Designing a minibinder against PTS sugar transporter subunit IIA

This site on PTS sugar transporter subunit IIA, from Pseudomonadota, poses a problem of mixed chemistry. Leucines and alanines offer nonpolar surface, but they sit among histidines, arginines and acidic residues. A binder has to cover the nonpolar parts without stranding the polar groups beside them.

Target sequence: MGVVDILTPARITIDVHAASKKAVLEVLARLVTGDTSQLTPAQAFDGLIVRERLGSTGLGHGIAIPHARIEHLSVMVGAFLRTHSAVDFDAIDGKPVDLFFALIVPVDTTEQHLAMLANLARSFSDPKLVASLREVASTQMIHALLVGSSVEA

Starting binder, 92 residues: MSEEERKERLKYALRTFDLLKEDVRIMFRESEEAKKEGGEEGRVYISEREYERYMKILDEIADRAESDGRENAFDFLEEAARRLLEEAEEEQ

Folding the sequences together gives this model.
């Protein structure tokens, strides 16, 4: 399973003006639920904020991977957000975050959940990918970059 | 690759391993709470044995990444994903 299986251009948005962790998670909740009726944005937000409060998902270098296990979800769903300005996200390196990949997963995905997080983190460790994600102007190009980088998984 | 870049890659990888271990702890805690409260059977459950195995895998890989500072620390993230999926197959 790769990023191509969980991410569509419809779940990508860029240059969003969000000023807080809560605002970012609200945008991500709408993105991961925008093309499904399995859960509401409020349910997705509740999962994301609960997980985030147990320990920041900000990995450093402006990257975060907010995630949650969600009841009644049948498939993994991904979304990508680039904010206009970097946001204080309590990242472990103390730096603000402007690139977010949200991942919501069914509650019965244990190893697949952990493996996807590891692979996403590895993809975002590539400085060429990250620079490109900050520079391109279209969600289709963002999608192509993310899908192409995860083929290695 | 510069020594500074190598150190930053290692820090990033170690933070990722810490994130994964926290998720394993959360899943185990939720499984234990579900058993006490008669909650949703098996949906979030990982056994104590599975918890110990996942933690051991992540600790062993993180230790190797930290002690083998000349290698690209990002390769250890790919190894973690592979070994976790292999563990799932063995539990079946």
């Amino acid at each position: 399973m790769g990023v191509v299986d969980i991410l569509t251009p419809a779940r990508i948005t860029i240059d969003v003006h969000a000023a807080s962790k809560k605002a970012v998670l609200e945008v991500l909740a709408r993105l991961v639920t925008g093309d499904t009726s399995q859960l509401t944005p409020a349910q997705a937000f509740d999962g994301l904020i609960v997980r985030e409060r147990l320990g920041s998902t900000g990995l450093g270098h402006g990257i975060a991977i907010p995630h949650a296990r969600i009841e009644h979800l049948s498939v993994m769903v991904g979304a990508f957000l680039r904010t206009h300005s970097a946001v204080d996200f309590d990242a472990i390196d103390g730096k603000p975050v402007d690139l977010f990949f949200a991942l919501i997963v069914p509650v019965d995905t244990t190893e697949q959940h952990l493996a996807m997080l590891a692979n996403l983190a590895r993809s975002f460790s590539d400085p060429k990918l990250v620079a490109s994600l900050r520079e391109v102007a279209s969600t289709q190009m963002i999608h192509a970059l993310l899908v192409g980088s995860s083929v290695e998984a | 690759m510069s020594e500074e870049e190598r150190k930053e890659r290692l820090k990033y990888a170690l933070r990722t391993f810490d994130l994964l271990k926290e998720d394993v702890r959360i899943m185990f805690r939720e499984s234990e709470e579900a058993k006490k409260e008669g909650g949703e059977e098996g949906r979030v459950y990982i056994s104590e044995r599975e918890y110990e195995r996942y933690m051991k895998i992540l600790d062993e890989i993180a230790d190797r990444a930290e002690s083998d500072g000349r290698e690209n620390a990002f390769d250890f993230l790919e190894e973690a994903a592979r070994r976790l999926l292999e563990e799932a197959e063995e539990e079946q």

All structures and outcomes here come from computation, and none from experiment.

The binder has three helices. Helix 1 runs past target L59, H67 and R51, while helices 2 and 3 meet the target helix bearing E111, L114 and A121. Every substitution is in the binder, and each mutant is compared with the template, the best design so far.

1. What does T16I/L19Q do in helix 1? Prediction: a loss. Binder I16 keeps its contact with target A121 and adds L59. Q19, however, trades leucine's packing against target T57, L59 and H67 for a hydrogen bond to the S56 backbone, and binder R15 loses its hold on target L59. A polar amide may cover this patch poorly, though the two substitutions are not tested separately.

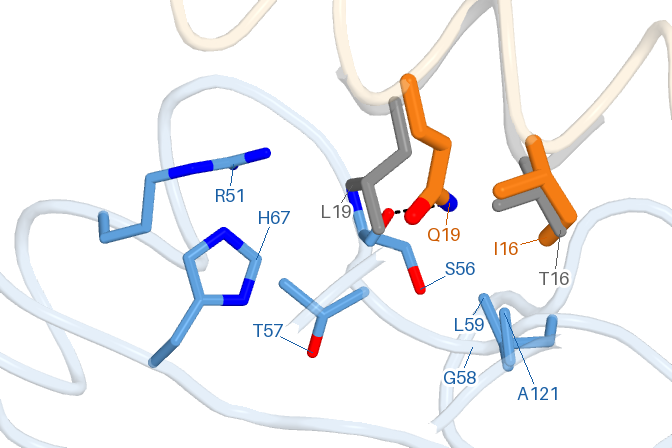
T16I and L19Q near target S56, T57, L59, H67 and A121, with old side chains gray, new ones orange and target residues blue. These views use one predicted model apiece and draw its polar contacts as dashes; only those that persist from model to model count as bonds in the text.

2. How does D23T/E40R fare? Prediction: essentially no change. Binder D23, in helix 1, forms a salt bridge with target R51 and a hydrogen bond with H67. Threonine gives up the bridge, keeps the hydrogen bond and rests against target L114, suggesting that the negative charge is dispensable. Loop position 40 has no lasting target contact before or after.

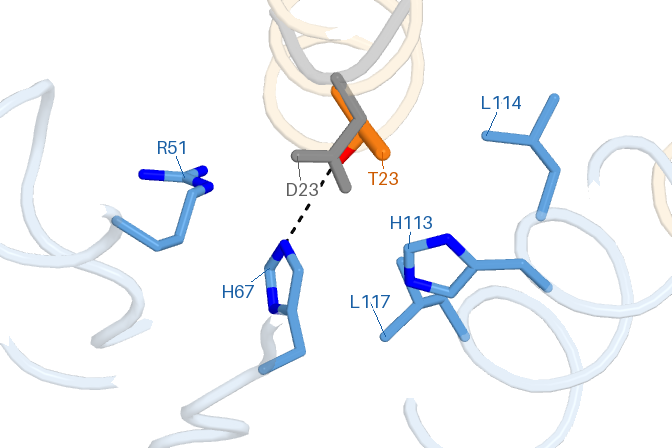
D23T with target R51, H67, H113 and L114.

3. What follows from M27V/R43Y? Prediction: the mutant is level with the template. In helix 1, binder M27 spans target R69, T110 and L114, whereas the shorter valine reaches only R69. Loop position 43 loses a faint contact with target V107. Neither set of lost contacts appears essential.

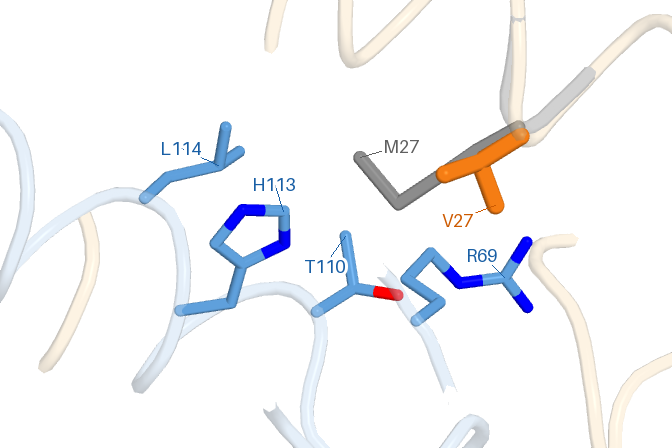
M27V with target R69, T110, H113 and L114.

4. What is the effect of L20H/L85R? Prediction: a large loss. Binder L20, in helix 1, lies against target L114 and L117; histidine leaves L117 and meets T110, H113 and L114. In helix 3, R85 retains target E111 but loses leucine's contacts with Q112 and A115. Both substitutions bring polar groups to nonpolar surface, so either could be costly.

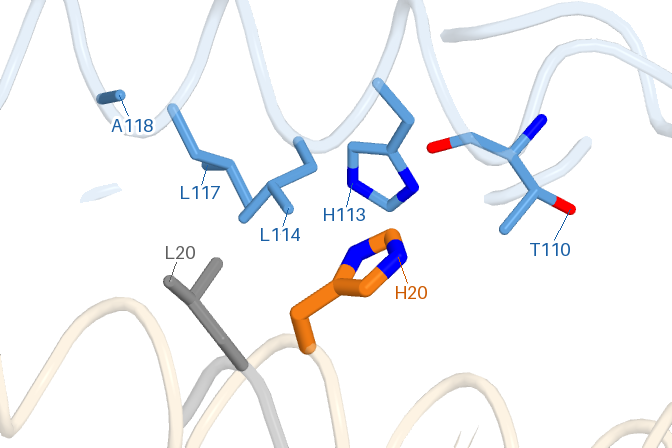
L20H with target T110, H113, L114 and L117.

5. And L20T/F74Y? Prediction: the loss is large. The model cannot place this mutant reliably, so its contacts are unknown. In the template, binder L20 covers target L114 and L117, and F74 in helix 3 touches target S125. A second setback involving position 20 suggests that it needs leucine's nonpolar bulk, although the added hydroxyl at 74 could contribute.

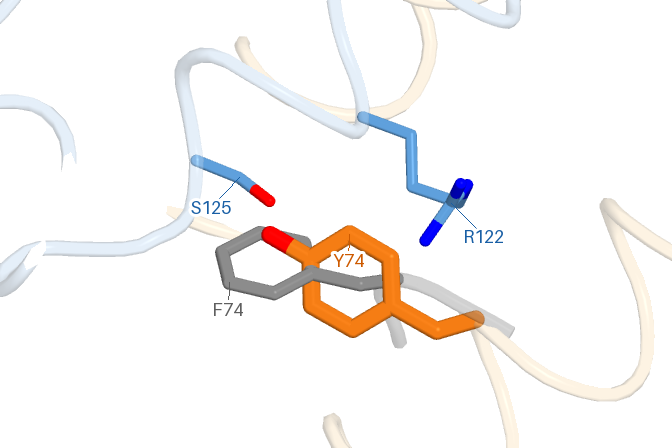
F74Y near target R122 and S125, with the mutant superimposed on the template's pose.

6. What happens with Y12A/F74L? Prediction: neither gain nor loss. Binder Y12, in helix 1, contacts target L59, A121 and S125 and hydrogen-bonds to the A121 backbone. Alanine only grazes S125, while L74 preserves phenylalanine's contact with that same target residue. The contacts do not explain why removing so much costs so little.

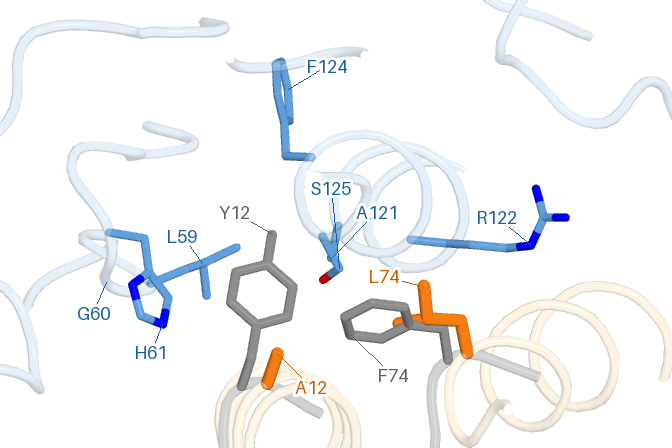
Y12A and F74L with target L59, A121, R122 and S125.

7. Where does D23G/L84Q leave the design? Prediction: with a large loss. No dependable binding arrangement emerges. Glycine removes the side chain that engages target R51 and H67, and it tends to destabilize helices. In helix 3, glutamine replaces a leucine that sits against target L114. Either could account for the result.

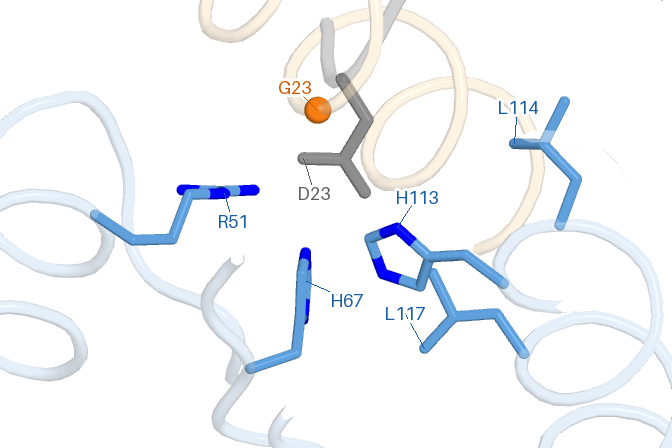
D23G with target R51, H67, H113 and L114.

8. How does D23Q/R43V compare? Prediction: about even. Binder Q23 hydrogen-bonds to target R51 and H67 and lies against H113 and L114, while V43 merely brushes target E71 and V107. As with threonine, a neutral hydrogen-bonding side chain seems able to stand in for aspartate.

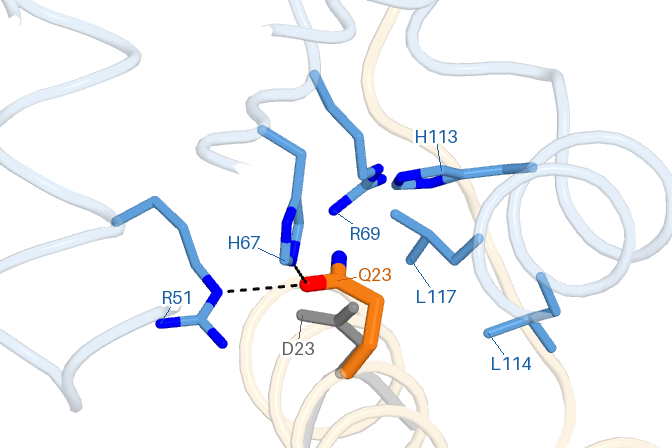
D23Q with target R51, H67, H113 and L114.

9. What comes of F74W/L85F in helix 3? Prediction: no appreciable change. The larger W74 extends from target S125 to D126 and P127, but F85 keeps only a glancing contact with target A115. Hydrogen bonds from binder E8 to target H61 and from binder Y54 to target E111 also disappear. The added and lost contacts may offset each other.

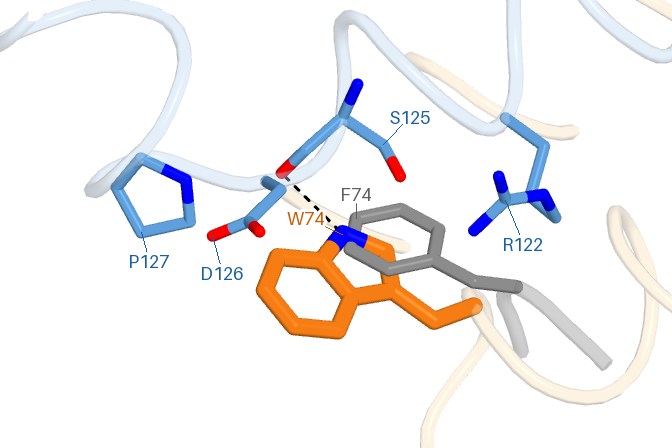
F74W with target R122, S125, D126 and P127.

10. What does L19M/L84F bring? Prediction: a gain, and this mutant becomes the template. Binder M19 covers target T57, L59 and H67, as leucine does and glutamine does not. F84 broadens leucine's contact with target L114 to include E111 and A115. The ring's wider coverage of the target helix is a plausible cause, but flexible methionine may also fit its patch better.

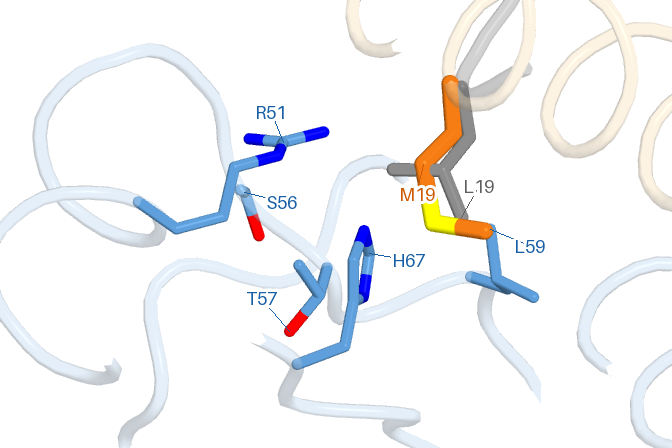
L19M with target T57, L59 and H67.

11. How does the new template respond to D23A/M27S? Prediction: with a large loss. Binder A23 cannot bond to target R51 or H67 and only skims H113, L114 and L117. S27 hydrogen-bonds to target R69 and T110 but abandons methionine's packing on H113 and L114. Since threonine and glutamine are tolerated at 23, the missing bond to H67 is a reasonable suspect, along with the lost bulk at 27.

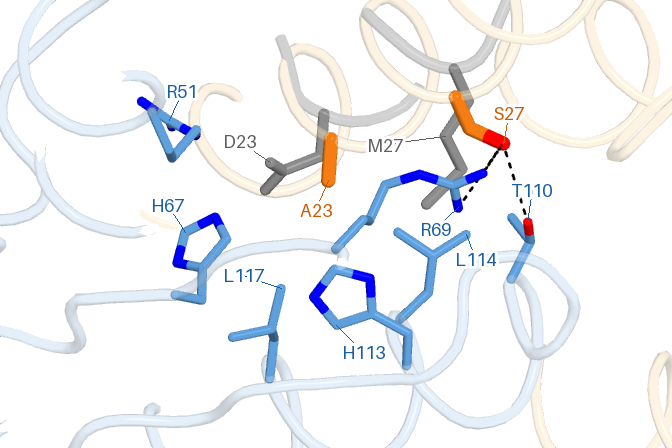
D23A and M27S with target R51, H67, R69, T110, H113 and L114.

12. What about R9Q/Y54K? Prediction: a gain, so both substitutions join the template. In helix 1, Q9 keeps arginine's hydrogen bond to the target S125 backbone but releases P127. In helix 2, K54 replaces tyrosine's hydrogen bond to target E111 with a salt bridge and also reaches L114. Binder E50 and now E87 lie near that target glutamate, so a positive charge may ease the repulsion. Q9's share remains unknown.

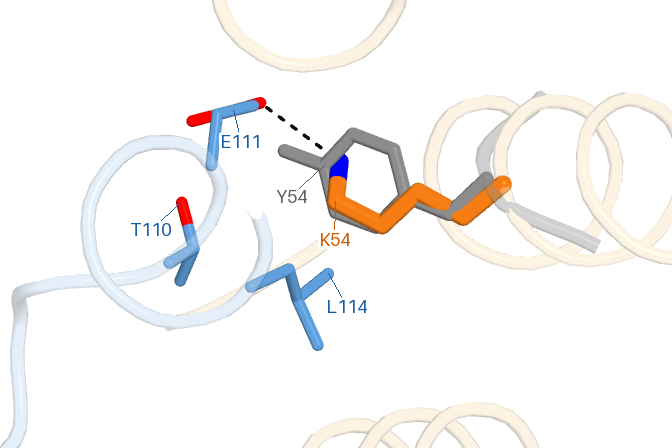
Y54K with target T110, E111 and L114.

13. What does M27V/E41A do to this template? Prediction: it makes little difference. Binder V27 holds target R69 and T110 but loses L114, which binder L20 now contacts. Loop position 41 makes no persistent contact in either form. Again, a smaller nonpolar residue appears adequate at 27.

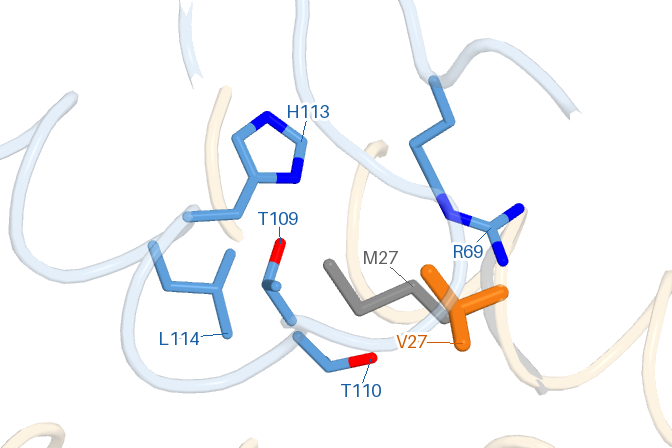
M27V with target R69, T110 and L114.

14. How does Y45H/F74A perform? Prediction: on a par with the template. Loop residue 45 loses its contacts with target V107 and D108. Binder F74, which lies against target R122 in this template, becomes an alanine that just brushes R122 and S125. Both rings therefore look peripheral.

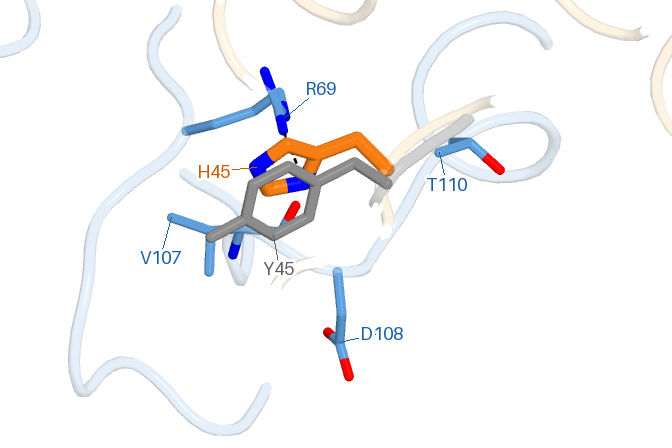
Y45H with target R69, V107, D108 and T110.

15. What results from E30Y/F74Q? Prediction: no clear shift. In helix 1, tyrosine removes binder E30's salt bridge with target R69 and finds no stable contact instead. Q74 stays against target R122 and adds a hydrogen bond to S125. The bridge may be worth little, or the new bond may compensate.

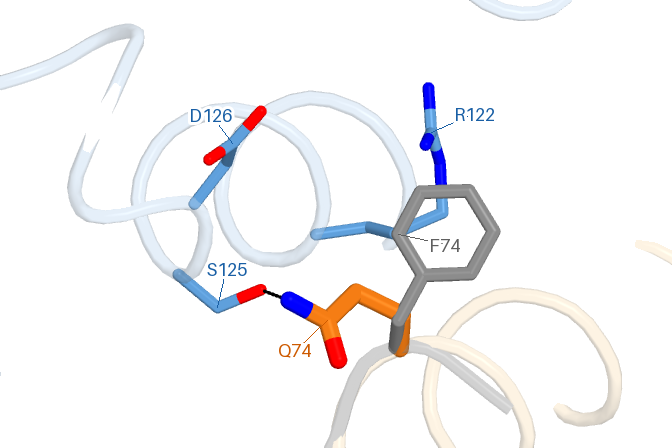
F74Q with target R122, S125 and D126.

16. What is the outcome of Y12L/K54H? Prediction: a loss. Binder L12 keeps target S125 but loses tyrosine's contacts with L59, A121 and F124, including the backbone hydrogen bond. Histidine, usually neutral, stays against target E111 and L114 without lysine's salt bridge, though binder R53 now pairs with E111. Given the earlier tolerance of Y12A, position 54 is the likelier cause, but it is not isolated.

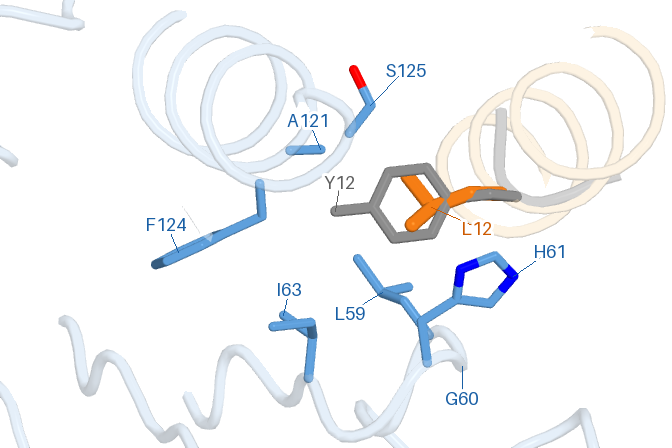
Y12L with target L59, H61, A121, F124 and S125.

17. And Y12I/F74A? Prediction: the design holds steady. Binder I12 contacts target H61 and S125, leaving L59, A121 and F124, while A74 still touches target R122. With K54 in place, the tyrosine and its hydrogen bond again appear replaceable.

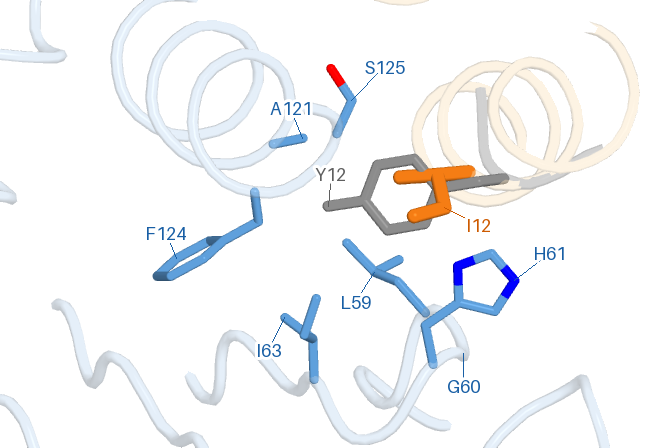
Y12I with target L59, H61, A121, F124 and S125.

18. What does Y12S/M27T produce? Prediction: a loss. Binder S12 has only a faint contact with target L59, and T27 keeps target R69 while losing T110 and L114. Binder R15 also loses its hydrogen bond to the target L59 backbone. Alanine at 12 and valine at 27 are tolerated in other mutants, so polarity may matter more than size here, at one position or both.

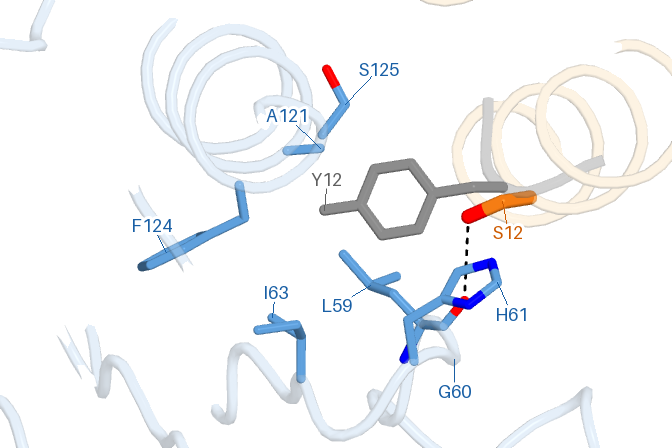
Y12S with target L59, A121, F124 and S125.

The best design overall is mutant 12, which carries R9Q/L19M/Y54K/L84F. It shows a large predicted gain over the start, and its interface is modelled with confidence.

Final binder: MSEEERKEQLKYALRTFDMLKEDVRIMFRESEEAKKEGGEEGRVYISEREYERKMKILDEIADRAESDGRENAFDFLEEAARRFLEEAEEEQ

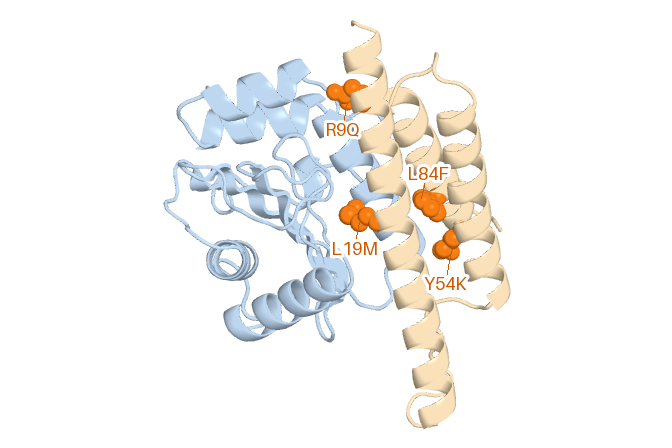
The whole final complex, with the target pale blue, the binder pale orange and side chains that differ from the start as orange spheres.

What does this target want from a binder? Because substitutions come in pairs, each preference is an inference. The predictions favor nonpolar side chains at the center: methionine or leucine at binder position 19 against target T57, L59 and H67, leucine at 20 against target L117, and phenylalanine at 84 across target E111, L114 and A115. Beside these, they favor a hydrogen-bonding residue at 23 for target H67, whether aspartate, threonine or glutamine, and lysine at 54 for target E111.

Binder position 27 accepts methionine or valine, and 12 accepts tyrosine, isoleucine or alanine. Position 74 and the loop positions tried are broadly permissive. The predictions disfavor polar replacements at 19, 20 and 84, glycine or alanine at 23, and small hydroxyl-bearing residues at 12 and 27. Arginine at 85 and histidine at 54 also call for caution.